# Reading a nanobody interface, one variant at a time

The target is a winged helix-turn-helix domain-containing protein from Anaerobutyricum: MEDTTKIIETIHGHPYYTNKQLAETFGVSLGTVHRRKVGIEKEQKRYGKYALISCGTNLYAYIDYDKYHKDLEDPVMRKHVPDYDPMQVAEACGYGKRVRMLK

The starting binder is a nanobody: QVQLQESGGGLVQSGGSLRLSCAASRNISRLATVGWYRQAPGNQRELVASIMKFGPTAYVDSVKGRFTISRDIAENTVYLQMNSLNPEDTAVYYCKGTRFRGDSLTNYWGKGTQVTVSS

This is the structural model for those sequences.
Amino acid sequence: MEDTTKIIETIHGHPYYTNKQLAETFGVSLGTVHRRKVGIEKEQKRYGKYALISCGTNLYAYIDYDKYHKDLEDPVMRKHVPDYDPMQVAEACGYGKRVRMLK
Amino acid sequence: QVQLQESGGGLVQSGGSLRLSCAASRNISRLATVGWYRQAPGNQRELVASIMKFGPTAYVDSVKGRFTISRDIAENTVYLQMNSLNPEDTAVYYCKGTRFRGDSLTNYWGKGTQVTVSS
């Protein structure tokens, strides 16, 4: 059972959020969260195979995909999307701690 | 639109404590992150502490163990408890909130509150 009040999972310095936590954090429906996760899975070269795990979704990967999902699906615009850097995502969210990309 | 207002700054002796508050004009749960930044004269504004909606928290090394960021959803407020203050903590402290709306990110900044630590 997903619990929006529970302490999040942190794996290799990356926080993992449940679907309910993502929906509440981003102000979107669970259906939107599902569509984003499907998109993240399709972008495994960008986010790695551990962006989605059974207990949650890598928050930094979700933030990046939420920002760039339309451009990543457009072959012309994809060329202009910056490489994924979870440290830069963390800094944009006001986190100053070191973050390594998960593989 | 969210408006952020800091309070709780002031003059304090070295070794003392202050608690800063960042009050939001709207439901603070709309903000994915809230962070405290500070700017001393002649320096760039730097991150001090931040809290993501469901965690984790993060702190710059110089304040770890002395400062604690926390959130009170019912009061629409984020706090920064500052203990064991020293003169190097003297700065204007700013509250920053970040909201995601689909494919956009919006930052909201407060106007700042002065913290002065005397020796």

The nanobody's CDR2 lies against target P15, Y17, Q21, E24, T25 and Y95. CDR1 meets target C93, while CDR3 reaches target F26 and I63. Numbering runs sequentially along each chain, not by an antibody scheme.

All structures and binding changes here are computed, not measured. Each variant alters the binder and is compared with the best design so far.

## 1. T98V

Does T98V, in CDR3, tend to improve or spoil binding?

Result: It is predicted to improve it and is kept. Threonine only grazes target A92, whereas valine packs against target C93. Replacing a hydroxyl with a methyl probably suits that nonpolar neighbour.

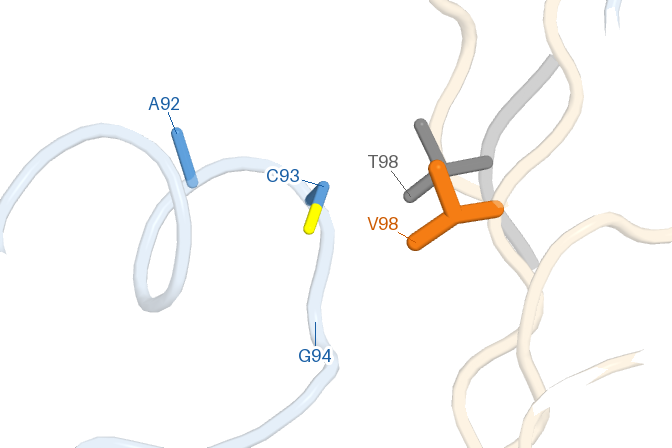
T98V beside target A92, C93 and G94, with the old side chain gray, the new one orange and target residues blue. In every panel, a dashed line is a polar contact in that particular model; the discussion ignores those that don't recur across predictions.

## 2. Y59H/R101L

What happens to binding with Y59H in CDR2 and R101L in CDR3?

Result: Predicted binding decreases, so both are dropped. Binder position 59 makes no lasting contact either way, and leucine loses arginine's light touch on target F26. Binder G102 also loses its backbone hydrogen bond to F26, and V98 its packing, suggesting a disturbed CDR3.

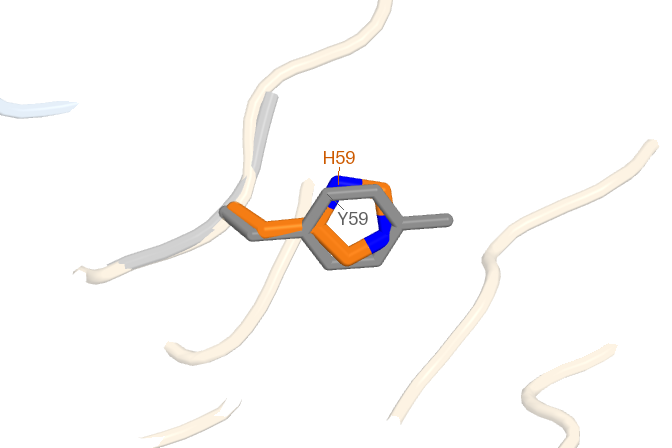
Y59H, with no target residue close enough to draw.

## 3. A32S/F54L/D103R

Following A32S/F54L/D103R, one substitution per CDR, how does the binder compare?

Result: It is predicted to bind far worse, with no reliable pose, and is discarded. Beforehand, binder F54 packs against target Y17, Q21 and E24, D103 rests on target D66, and A32 brushes target T25. Losing the ring may matter, but no substitution is isolated.

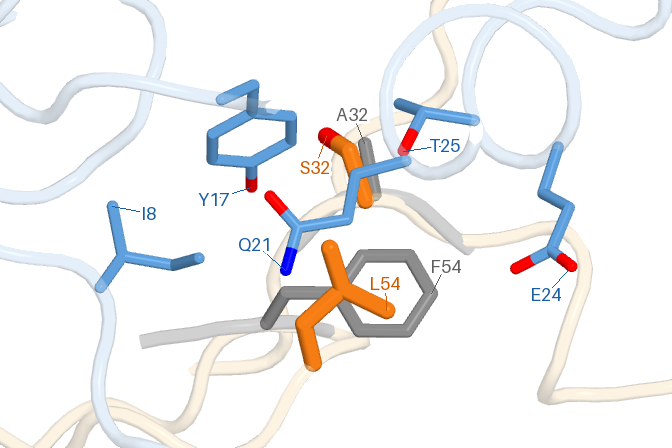
F54L and A32S with target I8, Y17, Q21, E24 and T25.

## 4. T33S/F54L/A58Q

Before T33S/F54L/A58Q goes on the order sheet, does it hurt binding?

Result: Yes, predicted binding suffers badly, and the variant is dropped with its pose uncertain. Binder T33, in CDR1, had hydrogen-bonded to the target's C93 backbone, while A58, in CDR2, only skimmed target Y95. F54L recurs, making it a suspect without proving it responsible.

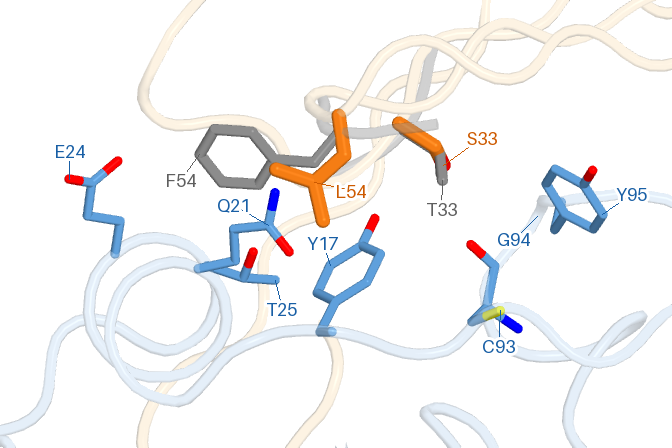
F54L and T33S, overlaid on the earlier pose, with target Y17, Q21, E24 and C93–Y95.

## 5. V98W

Is V98W likely to improve binding or spoil it?

Result: It is expected to improve it and is carried forward. Tryptophan retains valine's packing on target C93, extends to G94 and hydrogen-bonds to the A92 backbone. Its broad ring and NH group appear to suit this stretch.

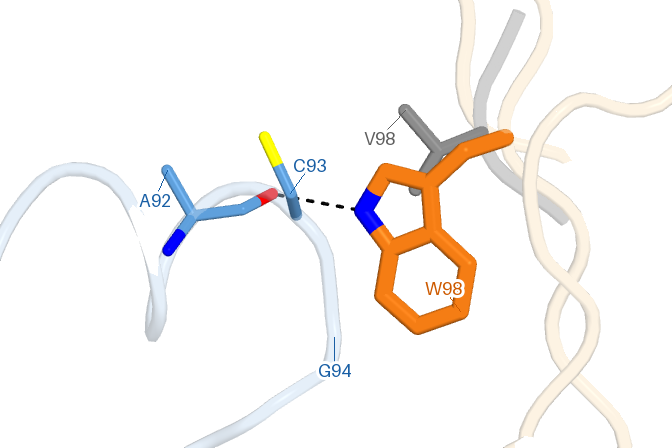
V98W beside target A92, C93 and G94.

## 6. M52L/D103S

If I introduce M52L in CDR2 and D103S in CDR3, what happens?

Result: Predicted binding increases, and both stay. Leucine keeps methionine's packing on target P15 and Y95 but loses target M101. Serine preserves the packing and backbone hydrogen bond with target D66 while removing a negative charge beside it. Reduced repulsion is plausible, though neither substitution is tested alone.

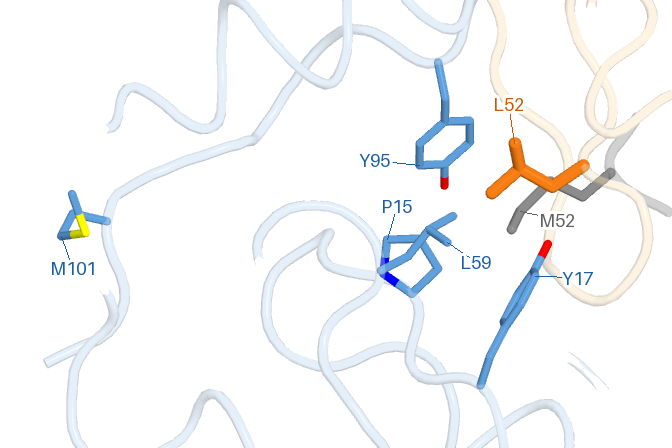
M52L with target P15, Y17, L59, Y95 and M101.

## 7. T33R/L52F/G55K

After T33R/L52F/G55K, in CDR1 and CDR2, how does binding compare?

Result: It is computed to be far worse, without a dependable pose, so none is kept. Binder T33 had met target C93 and G94, L52 had packed on P15 and Y95, and G55 had grazed Y17. All three side chains grow, so crowding is a possible cause.

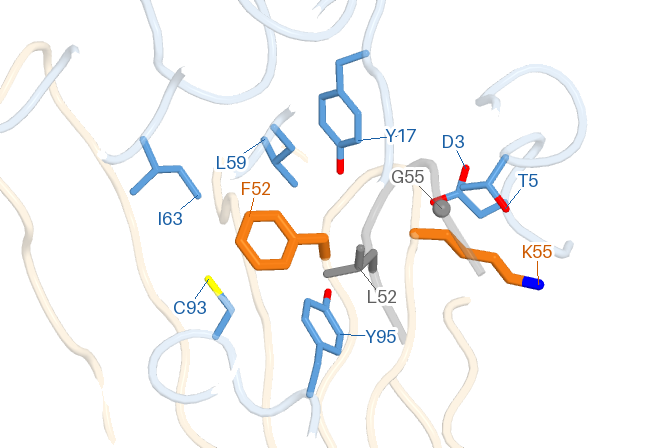
L52F and G55K with target residues including Y17, L59 and Y95.

## 8. Y59D/R101K/S103T

Would ordering Y59D/R101K/S103T, in CDR2 and CDR3, harm binding?

Result: Yes, predicted binding falls sharply, and the variant is set aside. Threonine still packs on target D66 but loses serine's backbone hydrogen bond. Binder position 59 remains out of steady contact, and lysine brushes target F26 as arginine did. These small changes do not explain so large a loss.

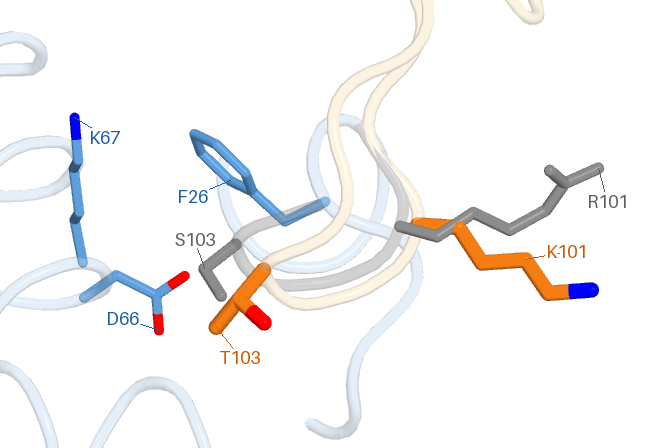
S103T and R101K with target F26, D66 and K67.

## 9. P56G/A58N/W98V

Does P56G/A58N/W98V, in CDR2 and CDR3, tend to help or spoil binding?

Result: It is predicted to help, and all three are adopted. Glycine gives up proline's packing on target T10 and Y95, and valine gives up tryptophan's hydrogen bond while still touching target C93. The pose shifts, however, and binder N58, S50 and T57 all gain hydrogen bonds to target Y95. This network may outweigh the losses, though no single substitution can be credited.

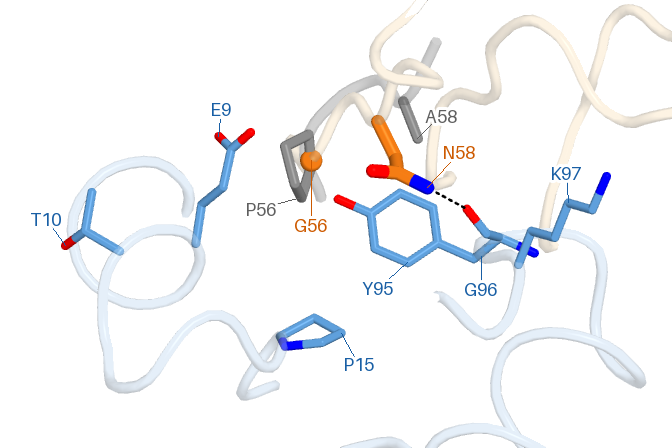
A58N and P56G with target E9, T10, P15 and Y95–K97.

## 10. S50M

What does introducing S50M, in CDR2, do to binding?

Result: Predicted binding decreases greatly, so serine stays. Methionine packs on target G94 and Y95 but cannot replace serine's hydrogen bond to the Y95 backbone. Binder T57 loses its bond to Y95 too, suggesting that bulk here disrupts the network.

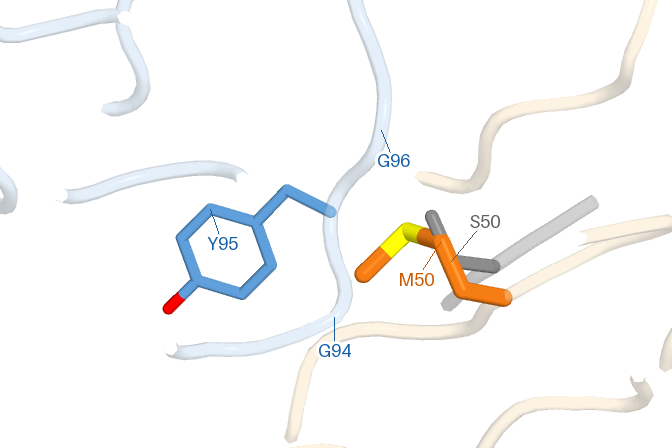
S50M beside target G94, Y95 and G96.

## 11. T33Y/F100S

Following T33Y in CDR1 and F100S in CDR3, how does the binder fare?

Result: It is expected to bind far worse, has no trustworthy pose and is dropped. Tyrosine replaces a small residue fitted against target C93–Y95, while serine removes a ring packed on target F26, I63 and C93. Crowding, lost hydrophobic contact or both could be responsible.

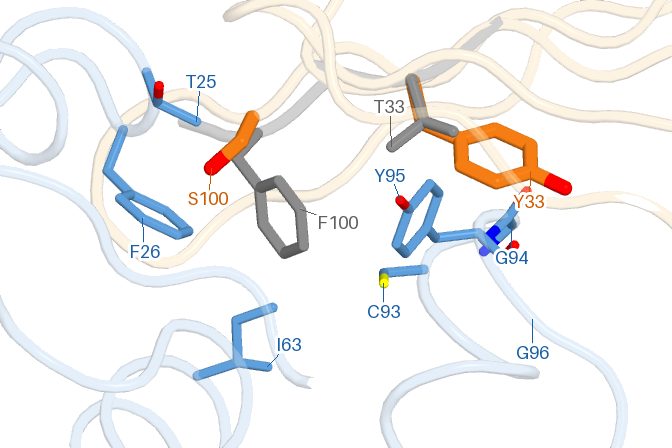
F100S and T33Y, overlaid on the earlier pose, with target F26, I63 and C93–G96.

## 12. F54S

Before I order F54S, in CDR2, does it hurt binding?

Result: Yes, predicted binding suffers severely, with no convincing pose, so phenylalanine remains. Serine is probably too small to cover target Y17, Q21 and E24. This time the loss traces to binder position 54 alone.

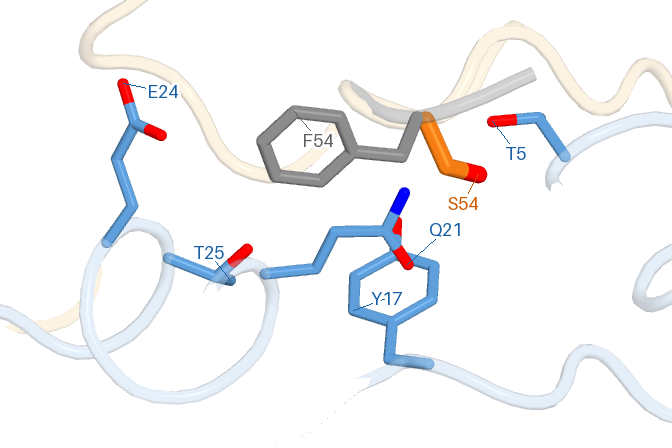
F54S, overlaid on the earlier pose, with target T5, Y17, Q21, E24 and T25.

## 13. L105Q

Will L105Q, in CDR3, tend to improve or spoil binding?

Result: It is predicted to improve it and is retained. Leucine makes only glancing contact with target A92 and C93, whereas glutamine hydrogen-bonds to the A92 backbone, which likely favors a polar partner. Elsewhere, binder F54 gains packing on target K6 but loses its backbone bond to Y17.

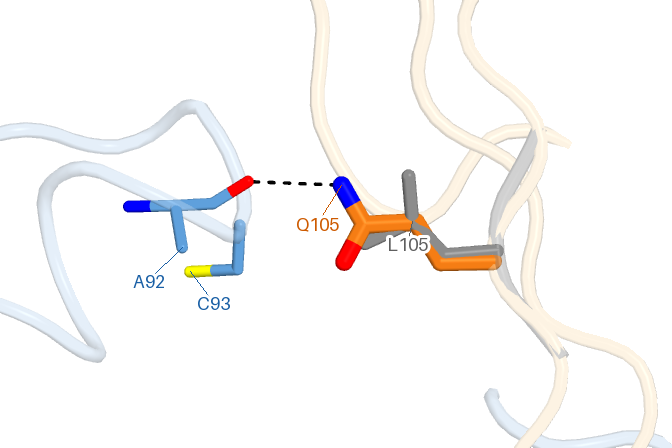
L105Q beside target A92 and C93.

## 14. F54Q

If I introduce F54Q, what happens to binding?

Result: Predicted binding drops steeply, and glutamine is rejected. It hydrogen-bonds to target Y17 and T25 and still touches I8 and Q21, but loses phenylalanine's packing on K6 and E24. Other binder contacts also disappear. Polar bonds apparently cannot replace the ring's flat surface.

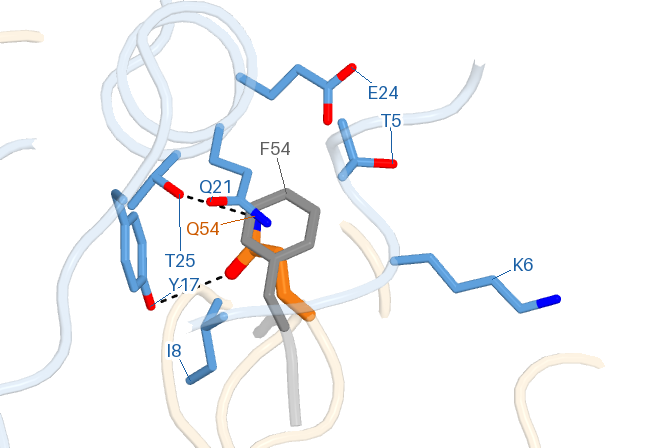
F54Q with target K6, I8, Y17, Q21, E24 and T25.

## 15. F54Y

With F54Y, how does the binder compare with the best design so far?

Result: It is predicted to bind comparably, and phenylalanine stays. Tyrosine keeps the packing on target I8, Y17 and Q21, trading that on K6 and E24 for a hydrogen bond to E24. Alongside the leucine, serine and glutamine variants, this suggests a preference for an aromatic ring.

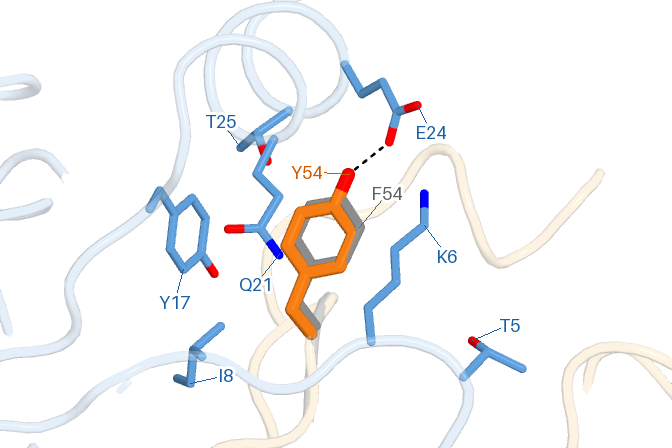
F54Y with target K6, I8, Y17, Q21, E24 and T25.

## 16. G102H

Before G102H, in CDR3, is ordered, does it hurt binding?

Result: Yes, predicted binding suffers, so glycine is kept. Its backbone hydrogen bond to the target's F26 backbone vanishes, and histidine merely brushes target F26 and D66. Glycine may allow a loop shape that histidine hinders.

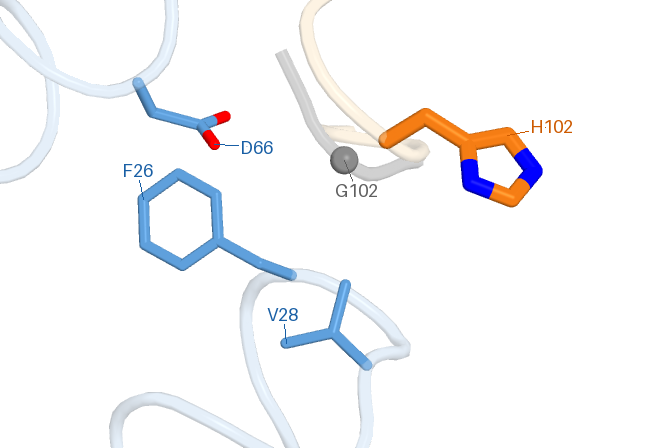
G102H with target F26, V28 and D66.

## What this target wants from a binder

The best design is variant 13, which carries M52L/P56G/A58N/T98V/D103S/L105Q. It has a confidently modelled interface and is predicted to bind far better than the start.

Its sequence is: QVQLQESGGGLVQSGGSLRLSCAASRNISRLATVGWYRQAPGNQRELVASILKFGGTNYVDSVKGRFTISRDIAENTVYLQMNSLNPEDTAVYYCKGVRFRGSSQTNYWGKGTQVTVSS

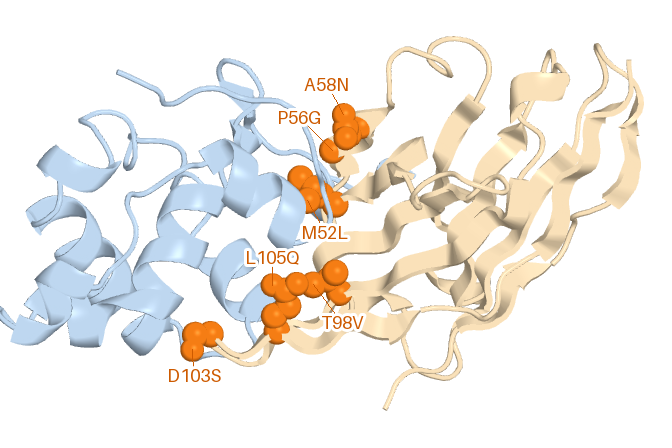
The final complex, with the target pale blue, the binder pale orange and side chains that differ from the start as orange spheres.

The predictions favor an aromatic residue at binder position 54, against target I8, Y17 and Q21. Around target C93–Y95, they favor hydrogen bonding from binder T33, S50 and N58 and the T57 backbone, with nonpolar packing from L52 and valine or tryptophan at 98.

In CDR3, the favored design places F100 on target F26 and I63, G102 against the F26 backbone, uncharged S103 beside D66 and Q105 at the A92 backbone. The evidence for positions 33, 52, 58, 100 and 103 comes only from combined substitutions.

The predictions argue against removing the ring at binder position 54, adding bulk at 50 or 102, and, less certainly, enlarging 33 or shrinking 100.